# Mutating a nanobody against a bacterial DUF2185 protein

The target was a bacterial protein containing a DUF2185 domain, and the sequence used may represent only one domain of it.

Target sequence: MKIIEENKNKSAITTKYVVNNNSIIVSVFYDEDGDWQFFGKEEVSEEDAIVVSIQEMIDIDKSLVNLPDLKEGESAYRKNKESIWLIRK

The binder was a 119-residue nanobody with this starting sequence: EVQLVESGGGLVQAGGSLRLFCAASGFTFSYPSIAWLRQAPGKRREWVALIIPSGRPLYAKSVKDRFTISRDNAKNTVSLQMNSLKPEDTAIYFCAKGEGVLRLGYDSWGQGTQVTVSS

Folding the sequences together gives this model.
């Protein structure tokens, strides 16, 4: 799945650090159920979770349109906003 | 053995309400996140609501303000109160157990309960 092909109204999970503190997204998960999760460099806690739409995530970081085609259960990571995305299983 | 058993599904008119229950056993109930997911015919399973160990709920935007997830640790149950139901809410609803971290999937599932919303 490429994020640009996803339903823009679909709910996804990110963190308060990404939404409120402009943390750069460096990890993206496309899980086994086809759900998206977006994380900065911070340690992830369930208490930090925020629900967003796919459209809201792209509006926060338009470089997400460059995500590779991810299969269910795959993740992508990058060092910073200028780096290419690398797929991890 | 981990078991999750859903109940409370049925047929309801649009605008109506249903309450789903998930009875859990075989694990320390207070530890994992518990979620409701749903699958409509011909569609992928989608996340609906999640309740984390602290009791904080998270909702998909399509159900926020209409659905309420609750957890009763004394009874080992999770419930989903569904109000203002729409035909688009028609699906099999599954209760699932997580590992307590966001990026992990669900490791245990119930059999599902059918919810049908007629117009």
């Amino acid at each position: 799945m490429k994020i640009i092909e996803e339903n823009k109204n679909k709910s996804a999970i990110t963190t308060k650090y990404v939404v409120n503190n402009n943390s750069i997204i460096v990890s993206v998960f496309y899980d086994e159920d086809g759900d998206w999760q977006f994380f900065g460099k911070e340690e992830v806690s369930e208490e930090d979770a925020i629900v967003v739409s796919i459209q809201e995530m792209i509006d926060i970081d338009k470089s997400l349109v460059n995500l590779p085609d991810l299969k269910e259960g795959e993740s992508a990571y990058r060092k910073n906003k200028e780096s290419i995305w690398l797929i991890r299983k | 053995e981990v078991q999750l058993v859903e109940s409370g599904g049925g047929l309801v008119q649009a605008g109506g309400s249903l309450r789903l229950f998930c009875a859990a056993s075989g694990f320390t109930f207070s530890y994992p996140s518990i979620a409701w997911l749903r699958q409509a015919p011909g569609k992928r399973r989608e996340w609906v609501a999640l309740i984390i160990p602290s009791g904080r709920p998270l909702y998909a935007k399509s159900v926020k303000d209409r659905f309420t997830i609750s957890r009763d640790n004394a009874k080992n149950t999770v419930s989903l109160q569904m109000n203002s139901l729409k035909p688009e809410d028609t699906a099999i609803y599954f209760c699932a157990k997580g590992e307590g971290v966001l990026r992990l999937g669900y490791d245990s599932w119930g059999q599902g309960t059918q919810v049908t919303v007629s117009s």

Both chains are numbered sequentially, without an antibody scheme. Every structure and binding outcome described here was computed rather than measured.

The site on the target combined hydrophobic strand residues, including Ile13, Phe29, Phe39 and Val51, with acidic ones, including Asp33 in a loop and Glu46 and Glu47 in a helical segment. The nanobody met it with its framework and its three binding loops, CDR1, CDR2 and CDR3. Each variant was made by mutating the best nanobody so far, the incumbent, and was compared with it.

1. The first variant combined Tyr31→Asn in CDR1 with Pro53→Gly in CDR2. Tyr31 had no steady contact with the target, and Pro53 only grazed target Glu46. The verdict on the pair was improved predicted binding, and the variant became the incumbent. Asn31 likewise had no partner and Gly53 still only grazed the glutamate, so the contacts did not explain the gain, and neither mutation could be credited alone.

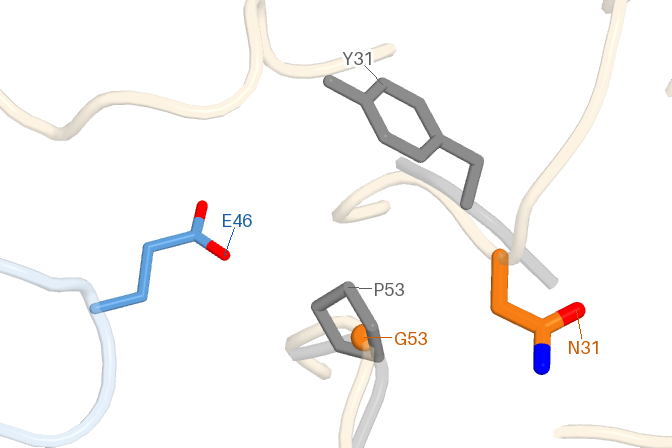
Pro53→Gly and Tyr31→Asn with target Glu46, showing old side chains in gray, new ones in orange and target residues in blue. Throughout, dashed lines are the polar contacts of just the one model drawn; the text goes by what most predictions agree on, which may be fewer bonds.

2. Ser54→Tyr in CDR2 was paired with Arg103→Glu in CDR3. Ser54 had hydrogen-bonded to target Glu47, while Arg103 had rested against target Phe29 and bonded through its backbone to target Gln37. Relative to the incumbent, the mutations made the predicted interaction far weaker, and they were dropped. The complex could not be modelled with confidence. A new negative charge near an acidic surface and a bulky ring replacing a small hydrogen-bonding group were both plausible causes.

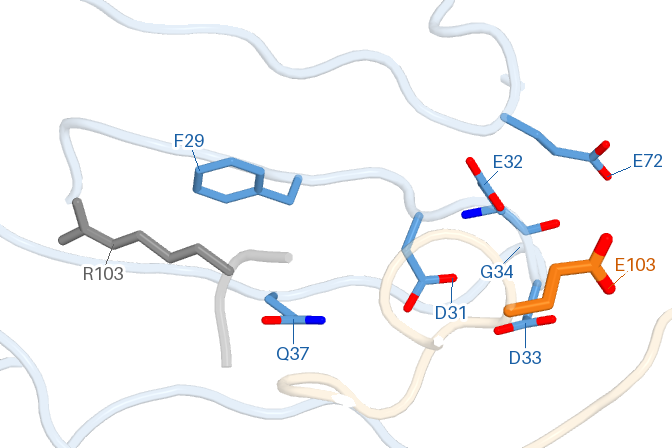
Arg103→Glu, laid onto the earlier design's pose, with target Phe29, Asp31, Asp33 and Gln37 among the residues drawn.

3. Gly98→Leu added a side chain at a CDR3 position that had no lasting contact with the target. Predicted binding after this mutation was improved, and it was kept. Leu98 did not engage the target either, but framework Arg44 now lay against target Gly34, and framework Trp47 against target Asp35. The effect was probably indirect: leucine allows fewer backbone conformations than glycine and may have steadied the base of the loop.

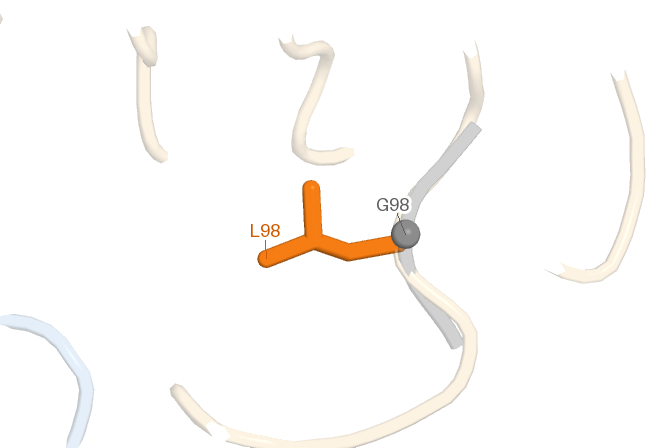
Gly98→Leu, with no target residue close enough to be drawn.

4. Leu104→Arg changed a CDR3 residue that had packed against target Ile13 and Gln37 and made a backbone hydrogen bond to the latter. With this mutation, the binder was predicted to grip the target worse, so leucine stayed. Arg104 only brushed target Gln37. Binder Arg44, Lys61 and Val101 also lost their packing against target Gly34, Val51 and Ser45, respectively. A long, charged side chain was probably a poor substitute for leucine beside a hydrophobic isoleucine.

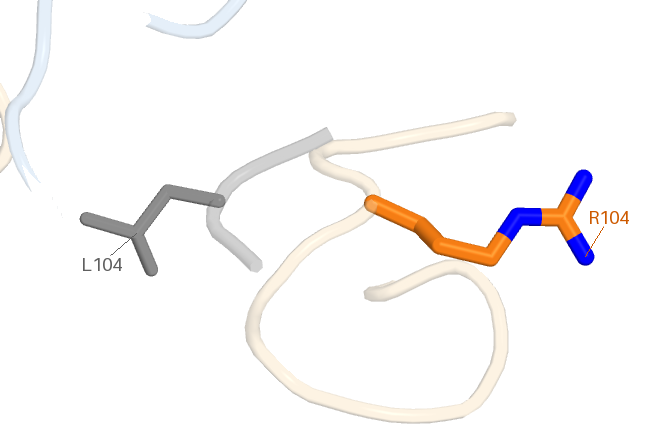
Leu104→Arg, with the old binder laid onto the new pose and no target residue near enough to draw.

5. Ser33→Asp altered the CDR1 residue that had hydrogen-bonded to target Glu46. Against the incumbent, this variant was computed to bind far more weakly, and it was rejected. No reliable binding geometry emerged. A serine hydroxyl can donate a hydrogen bond to a carboxylate, whereas aspartate normally cannot, so the mutation likely replaced an attraction with repulsion between two negative charges.

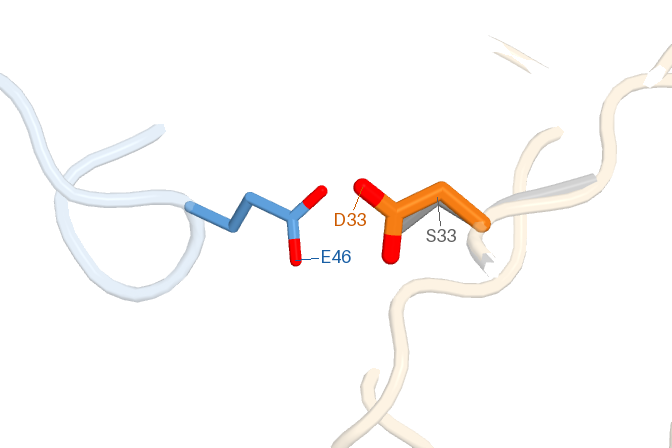
Ser33→Asp, laid onto the earlier design's pose, with target Glu46.

6. Ile34→Met changed the next residue in CDR1, which had no steady partner on the target. In the presence of this mutation, predicted binding appeared greatly enhanced, and the variant became the incumbent. Met34 also stayed out of contact. Elsewhere, binder Trp47 gained packing against target Ser11, and the backbone of binder Val101 bonded to target Glu46, while packing against target Gly34, Ser45 and Ser53 was lost. The flexible, unbranched methionine may have adjusted the nanobody's own packing and so the placement of its loops, although the contacts did not account for so large a gain.

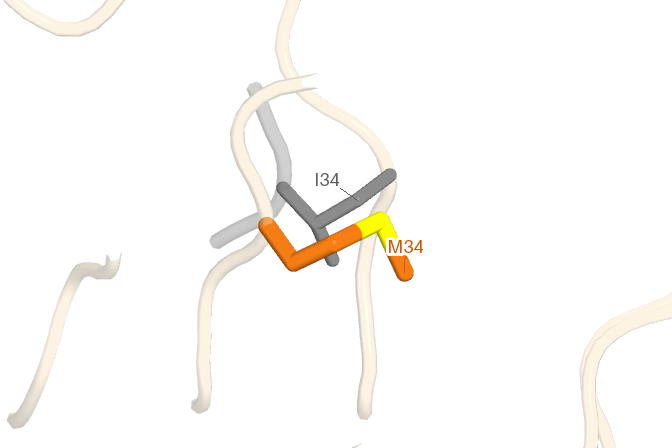
Ile34→Met, with no target residue close enough to be drawn.

7. Ile52→Leu moved a branch point in a CDR2 side chain that had lain against target Glu46 and Glu47. The verdict was reduced predicted binding, and isoleucine was retained. Leu52 touched only target Glu46. Binder Leu104 gained contact with target Ile13, but binder Val101 lost its backbone bond to target Glu46, and binder Leu102 came away from target Ser45. Because leucine and isoleucine are hydrophobic isomers, shape was the likely cause.

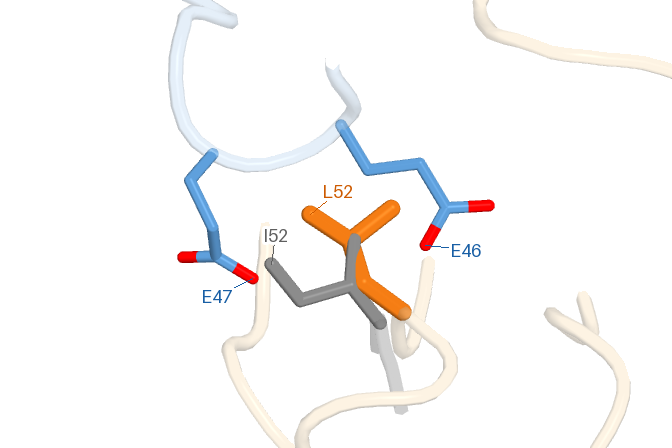
Ile52→Leu with target Glu46 and Glu47.

8. Ile52→His put an imidazole ring at the same position, where isoleucine had spanned the two target glutamates. Relative to the incumbent, it made the modelled interaction far weaker and was discarded. The binder could not be placed confidently on the target. A flat, polar ring presumably reproduced the fit of isoleucine even less well than leucine had, despite its ability to form hydrogen bonds.

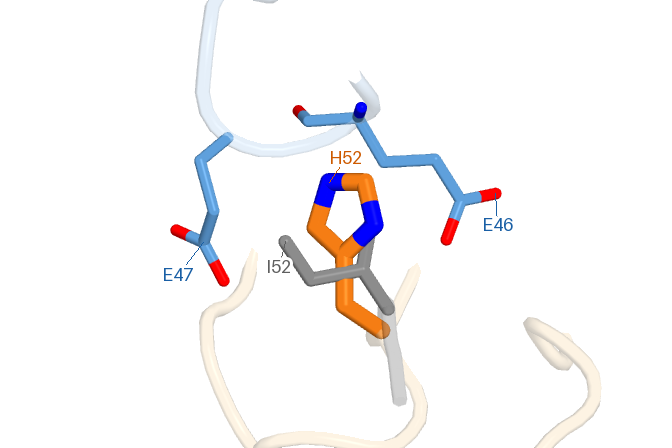
Ile52→His, laid onto the earlier design's pose, with target Glu46 and Glu47.

9. Leu50→Phe in CDR2 came with Leu102→Tyr in CDR3. Leu50 had lightly touched target Ile13, while Leu102 had nestled among target Phe39, Val44, Ser45, Glu46 and Ala49. Predicted binding after these mutations was reduced, and neither was kept. Phe50 retained the light touch. Tyr102 kept all the leucine's partners, added target Ile13 and hydrogen-bonded to the backbone of target Ser45 and Ala49. These richer contacts did not explain the decline; either larger ring might have introduced strain.

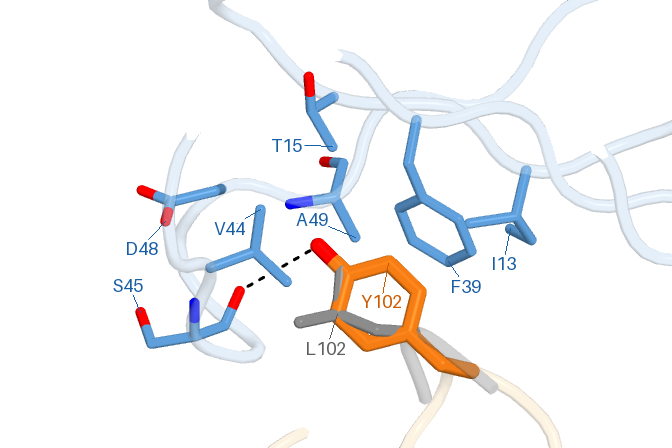
Leu102→Tyr with target Ile13, Thr15, Phe39, Val44, Ser45, Asp48 and Ala49.

10. Leu102→Thr placed a smaller, more polar residue in the same patch around target Phe39. With threonine there, the binder was expected to grip the target worse, and the incumbent stood. Thr102 still reached target Phe39, Val44 and Ala49 but no longer Ser45 or Glu46, and the backbone bond from binder Val101 to target Glu46 disappeared. Threonine was probably too short to fill the space that leucine had occupied.

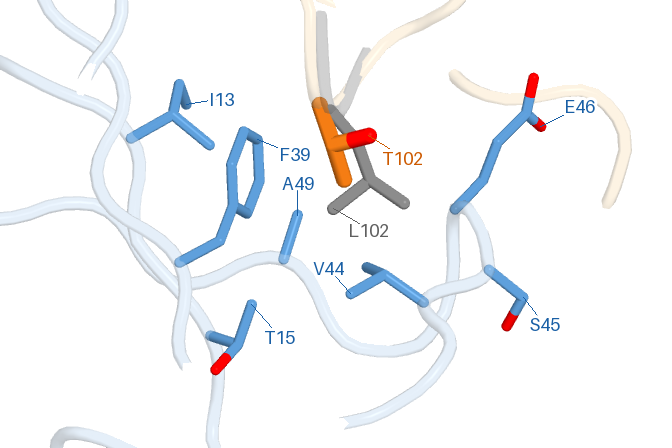
Leu102→Thr with target Ile13, Thr15, Phe39, Val44, Ser45, Glu46 and Ala49.

11. Val101→Ala shortened a CDR3 residue that had both packed against target Glu46 and bonded to it through the backbone. Compared with the incumbent, the variant was far weaker in predicted binding and was set aside. It gave no trustworthy model of the complex. Alanine offers the same backbone groups, so valine's branched side chain probably mattered, either for packing or for holding the loop in shape.

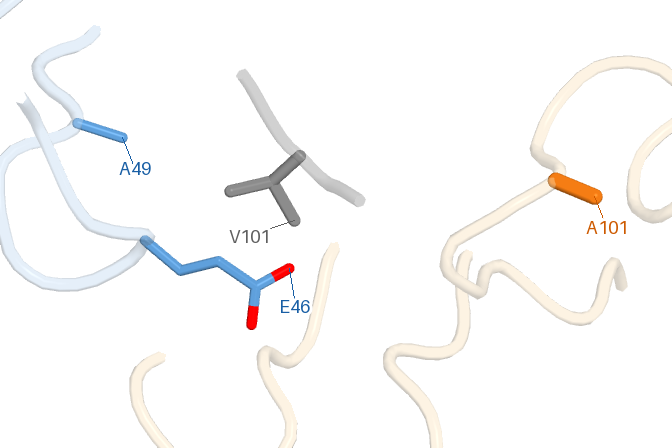
Val101→Ala, laid onto the earlier design's pose, with target Glu46 and Ala49.

12. Pro32→Ala in CDR1 was combined with Gly100→His in CDR3. Pro32 had made no consistent contact, and Gly100 had just skimmed target Glu46. In the presence of both mutations, modelled binding appeared enhanced, and both were carried forward. Neither new residue held a steady contact. However, the backbone of binder Gly53 now bonded to target Glu46, while that of binder Val101 ceased to, and binder Leu104 gained packing against target Ile13 and Asp35. The loops may have settled into a better fit through either mutation or both.

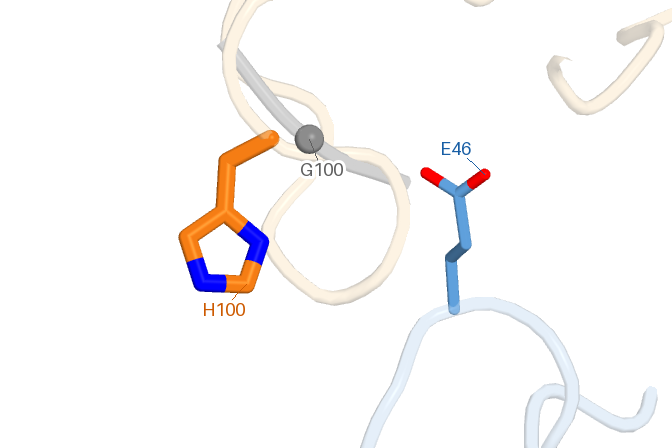
Gly100→His with target Glu46.

13. Ile52→Phe and Arg56→Lys both lay in CDR2. Ile52 had rested on target Glu46 and Glu47, and Arg56 had hydrogen-bonded to the backbone of target Glu47 and Ala49. The verdict was sharply reduced predicted binding, and the pair was rejected. Phe52 met target Glu46 and Ala49, while Lys56 bonded to the backbone of all three target residues. Binder Ser33 and Gly53 lost their bonds to target Glu46, and binder Ser54 switched from target Glu47 to Glu46. Disturbing this network probably outweighed new framework contacts with target Asp35 and Ser53, though the two mutations' effects could not be separated.

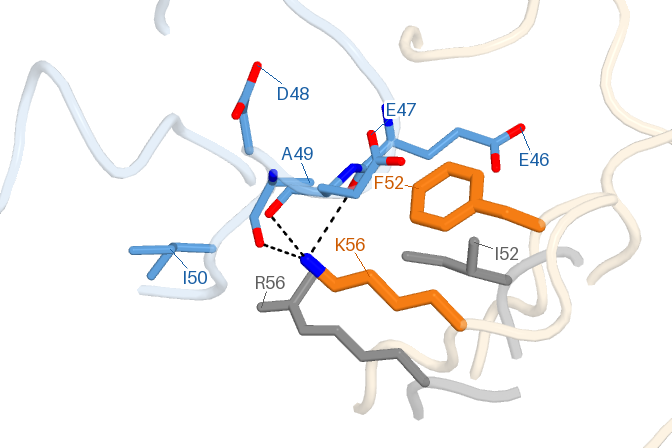
Arg56→Lys and Ile52→Phe with target Glu46, Glu47, Asp48, Ala49 and Ile50.

14. Gly53→Ser in CDR2 accompanied Leu104→Tyr in CDR3. The Gly53 backbone had bonded to target Glu46, and Leu104 had sat against target Ile13 and Asp35. Relative to the incumbent, the mutations made the predicted interaction weaker and were not adopted. Ser53 scarcely reached the glutamate, and Tyr104 found no steady partner. Packing elsewhere shifted, with both gains and losses. Losing either the backbone bond or the leucine's contacts could have caused the decline.

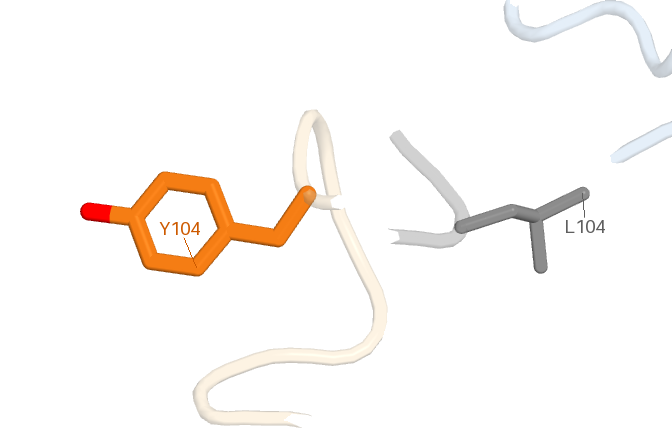
Leu104→Tyr, with the old binder laid onto the new pose and no target residue near enough to draw.

15. Leu58→Arg replaced a CDR2 residue that had leaned on target Val51. Predicted binding after this mutation was greatly reduced, and leucine stayed. The modelled arrangement was too uncertain to interpret. Although the target was acidic overall, this position faced a hydrophobic side chain, where a charged group was probably costly to bury.

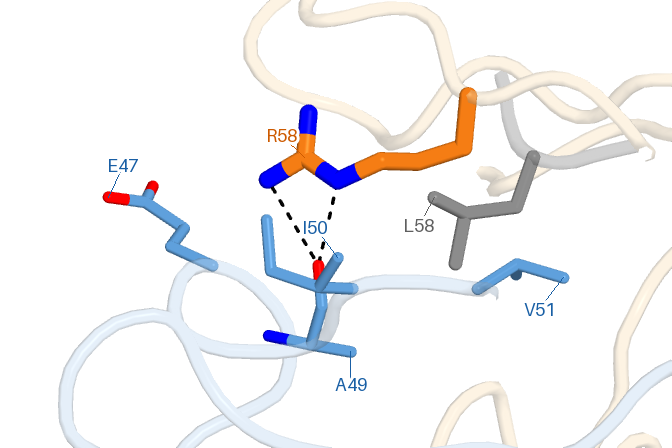
Leu58→Arg with target Glu47, Ala49, Ile50 and Val51.

16. Ile52→Leu returned, this time with Leu104→Glu. Ile52 had contacted target Glu46 and Glu47, and Leu104 target Ile13 and Asp35. With both mutations, the binder was predicted to grip the target far worse, and the variant was dropped. No dependable complex was obtained. Ile52→Leu alone had cost less on an earlier incumbent, suggesting that Glu104 added to the loss, perhaps by giving up hydrophobic packing and repelling target Asp35.

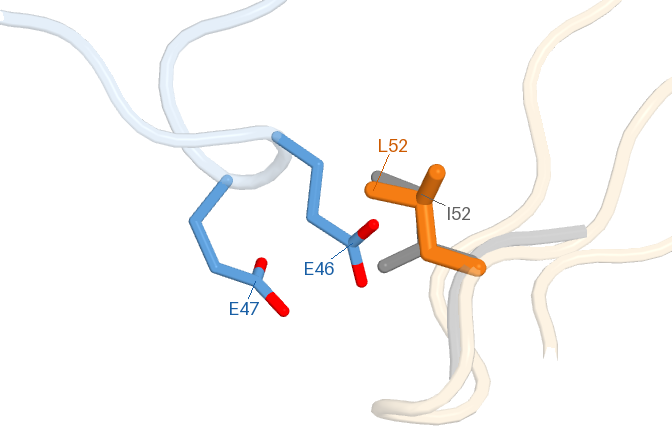
Ile52→Leu, laid onto the earlier design's pose, with target Glu46 and Glu47.

17. Tyr59→Val in CDR2 was paired with Leu104→Gln. Tyr59 had made only glancing contact with target Val51, while Leu104 had packed against target Ile13 and Asp35. Against the incumbent, the variant was computed to bind far more weakly and was not kept. Its placement on the target was uncertain. Polar glutamine may have suited the leucine's site poorly, but removing the tyrosine ring could also have unsettled CDR2.

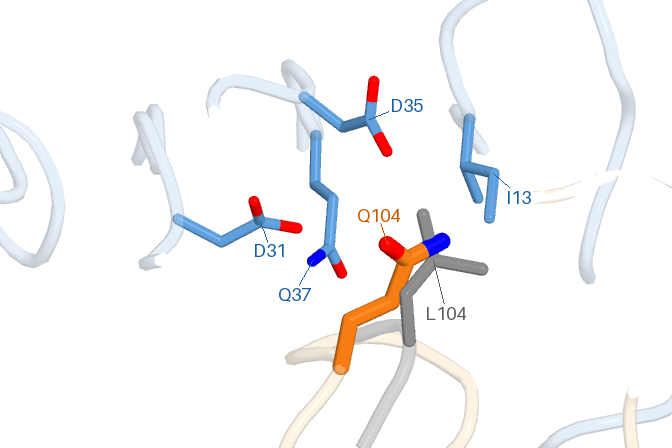
Leu104→Gln with target Ile13, Asp31, Asp35 and Gln37.

The best design overall was variant 12, which carried Tyr31→Asn, Pro32→Ala, Ile34→Met, Pro53→Gly, Gly98→Leu and Gly100→His. Its interface was modelled with confidence, and its predicted binding was far better than that of the starting nanobody.

Final sequence: EVQLVESGGGLVQAGGSLRLFCAASGFTFSNASMAWLRQAPGKRREWVALIIGSGRPLYAKSVKDRFTISRDNAKNTVSLQMNSLKPEDTAIYFCAKLEHVLRLGYDSWGQGTQVTVSS

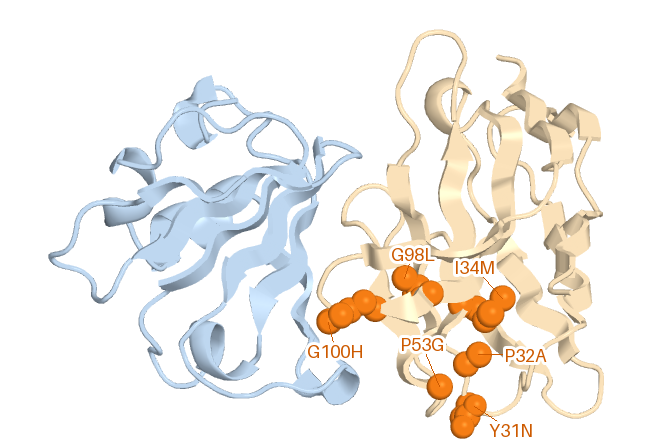
The whole final complex, with the target in pale blue, the binder in pale orange and side chains that differ from the start as orange spheres.

Against this target, the predictions favored a binder that surrounded target Glu46 and Glu47 with well-placed hydrogen-bond donors. In the binder, these were the small hydroxyl side chains of Ser33 and Ser54, the backbone of Gly53, and Arg56, which reached the target's backbone. They also favored branched aliphatic side chains: binder Ile52 and Val101 against the glutamate region, Leu102 in the patch around target Phe39, Leu104 on target Ile13, and Leu58 on target Val51. Binder Arg103 lay against target Phe29 and Phe39. In the framework, which was never mutated, Trp47 covered target Ile13 and Val51, while Arg44, Arg45 and Lys61 formed salt bridges with target Glu72, Asp33 and Glu56, respectively.

The predictions disfavored variants that placed acidic residues near the target's carboxylates, replaced contacting leucines with charged or polar residues, or altered side-chain size or shape at binder positions 52, 101 and 102. What they favored was keeping the contacting side chains intact and varying nearby loop positions that had little direct contact with the target.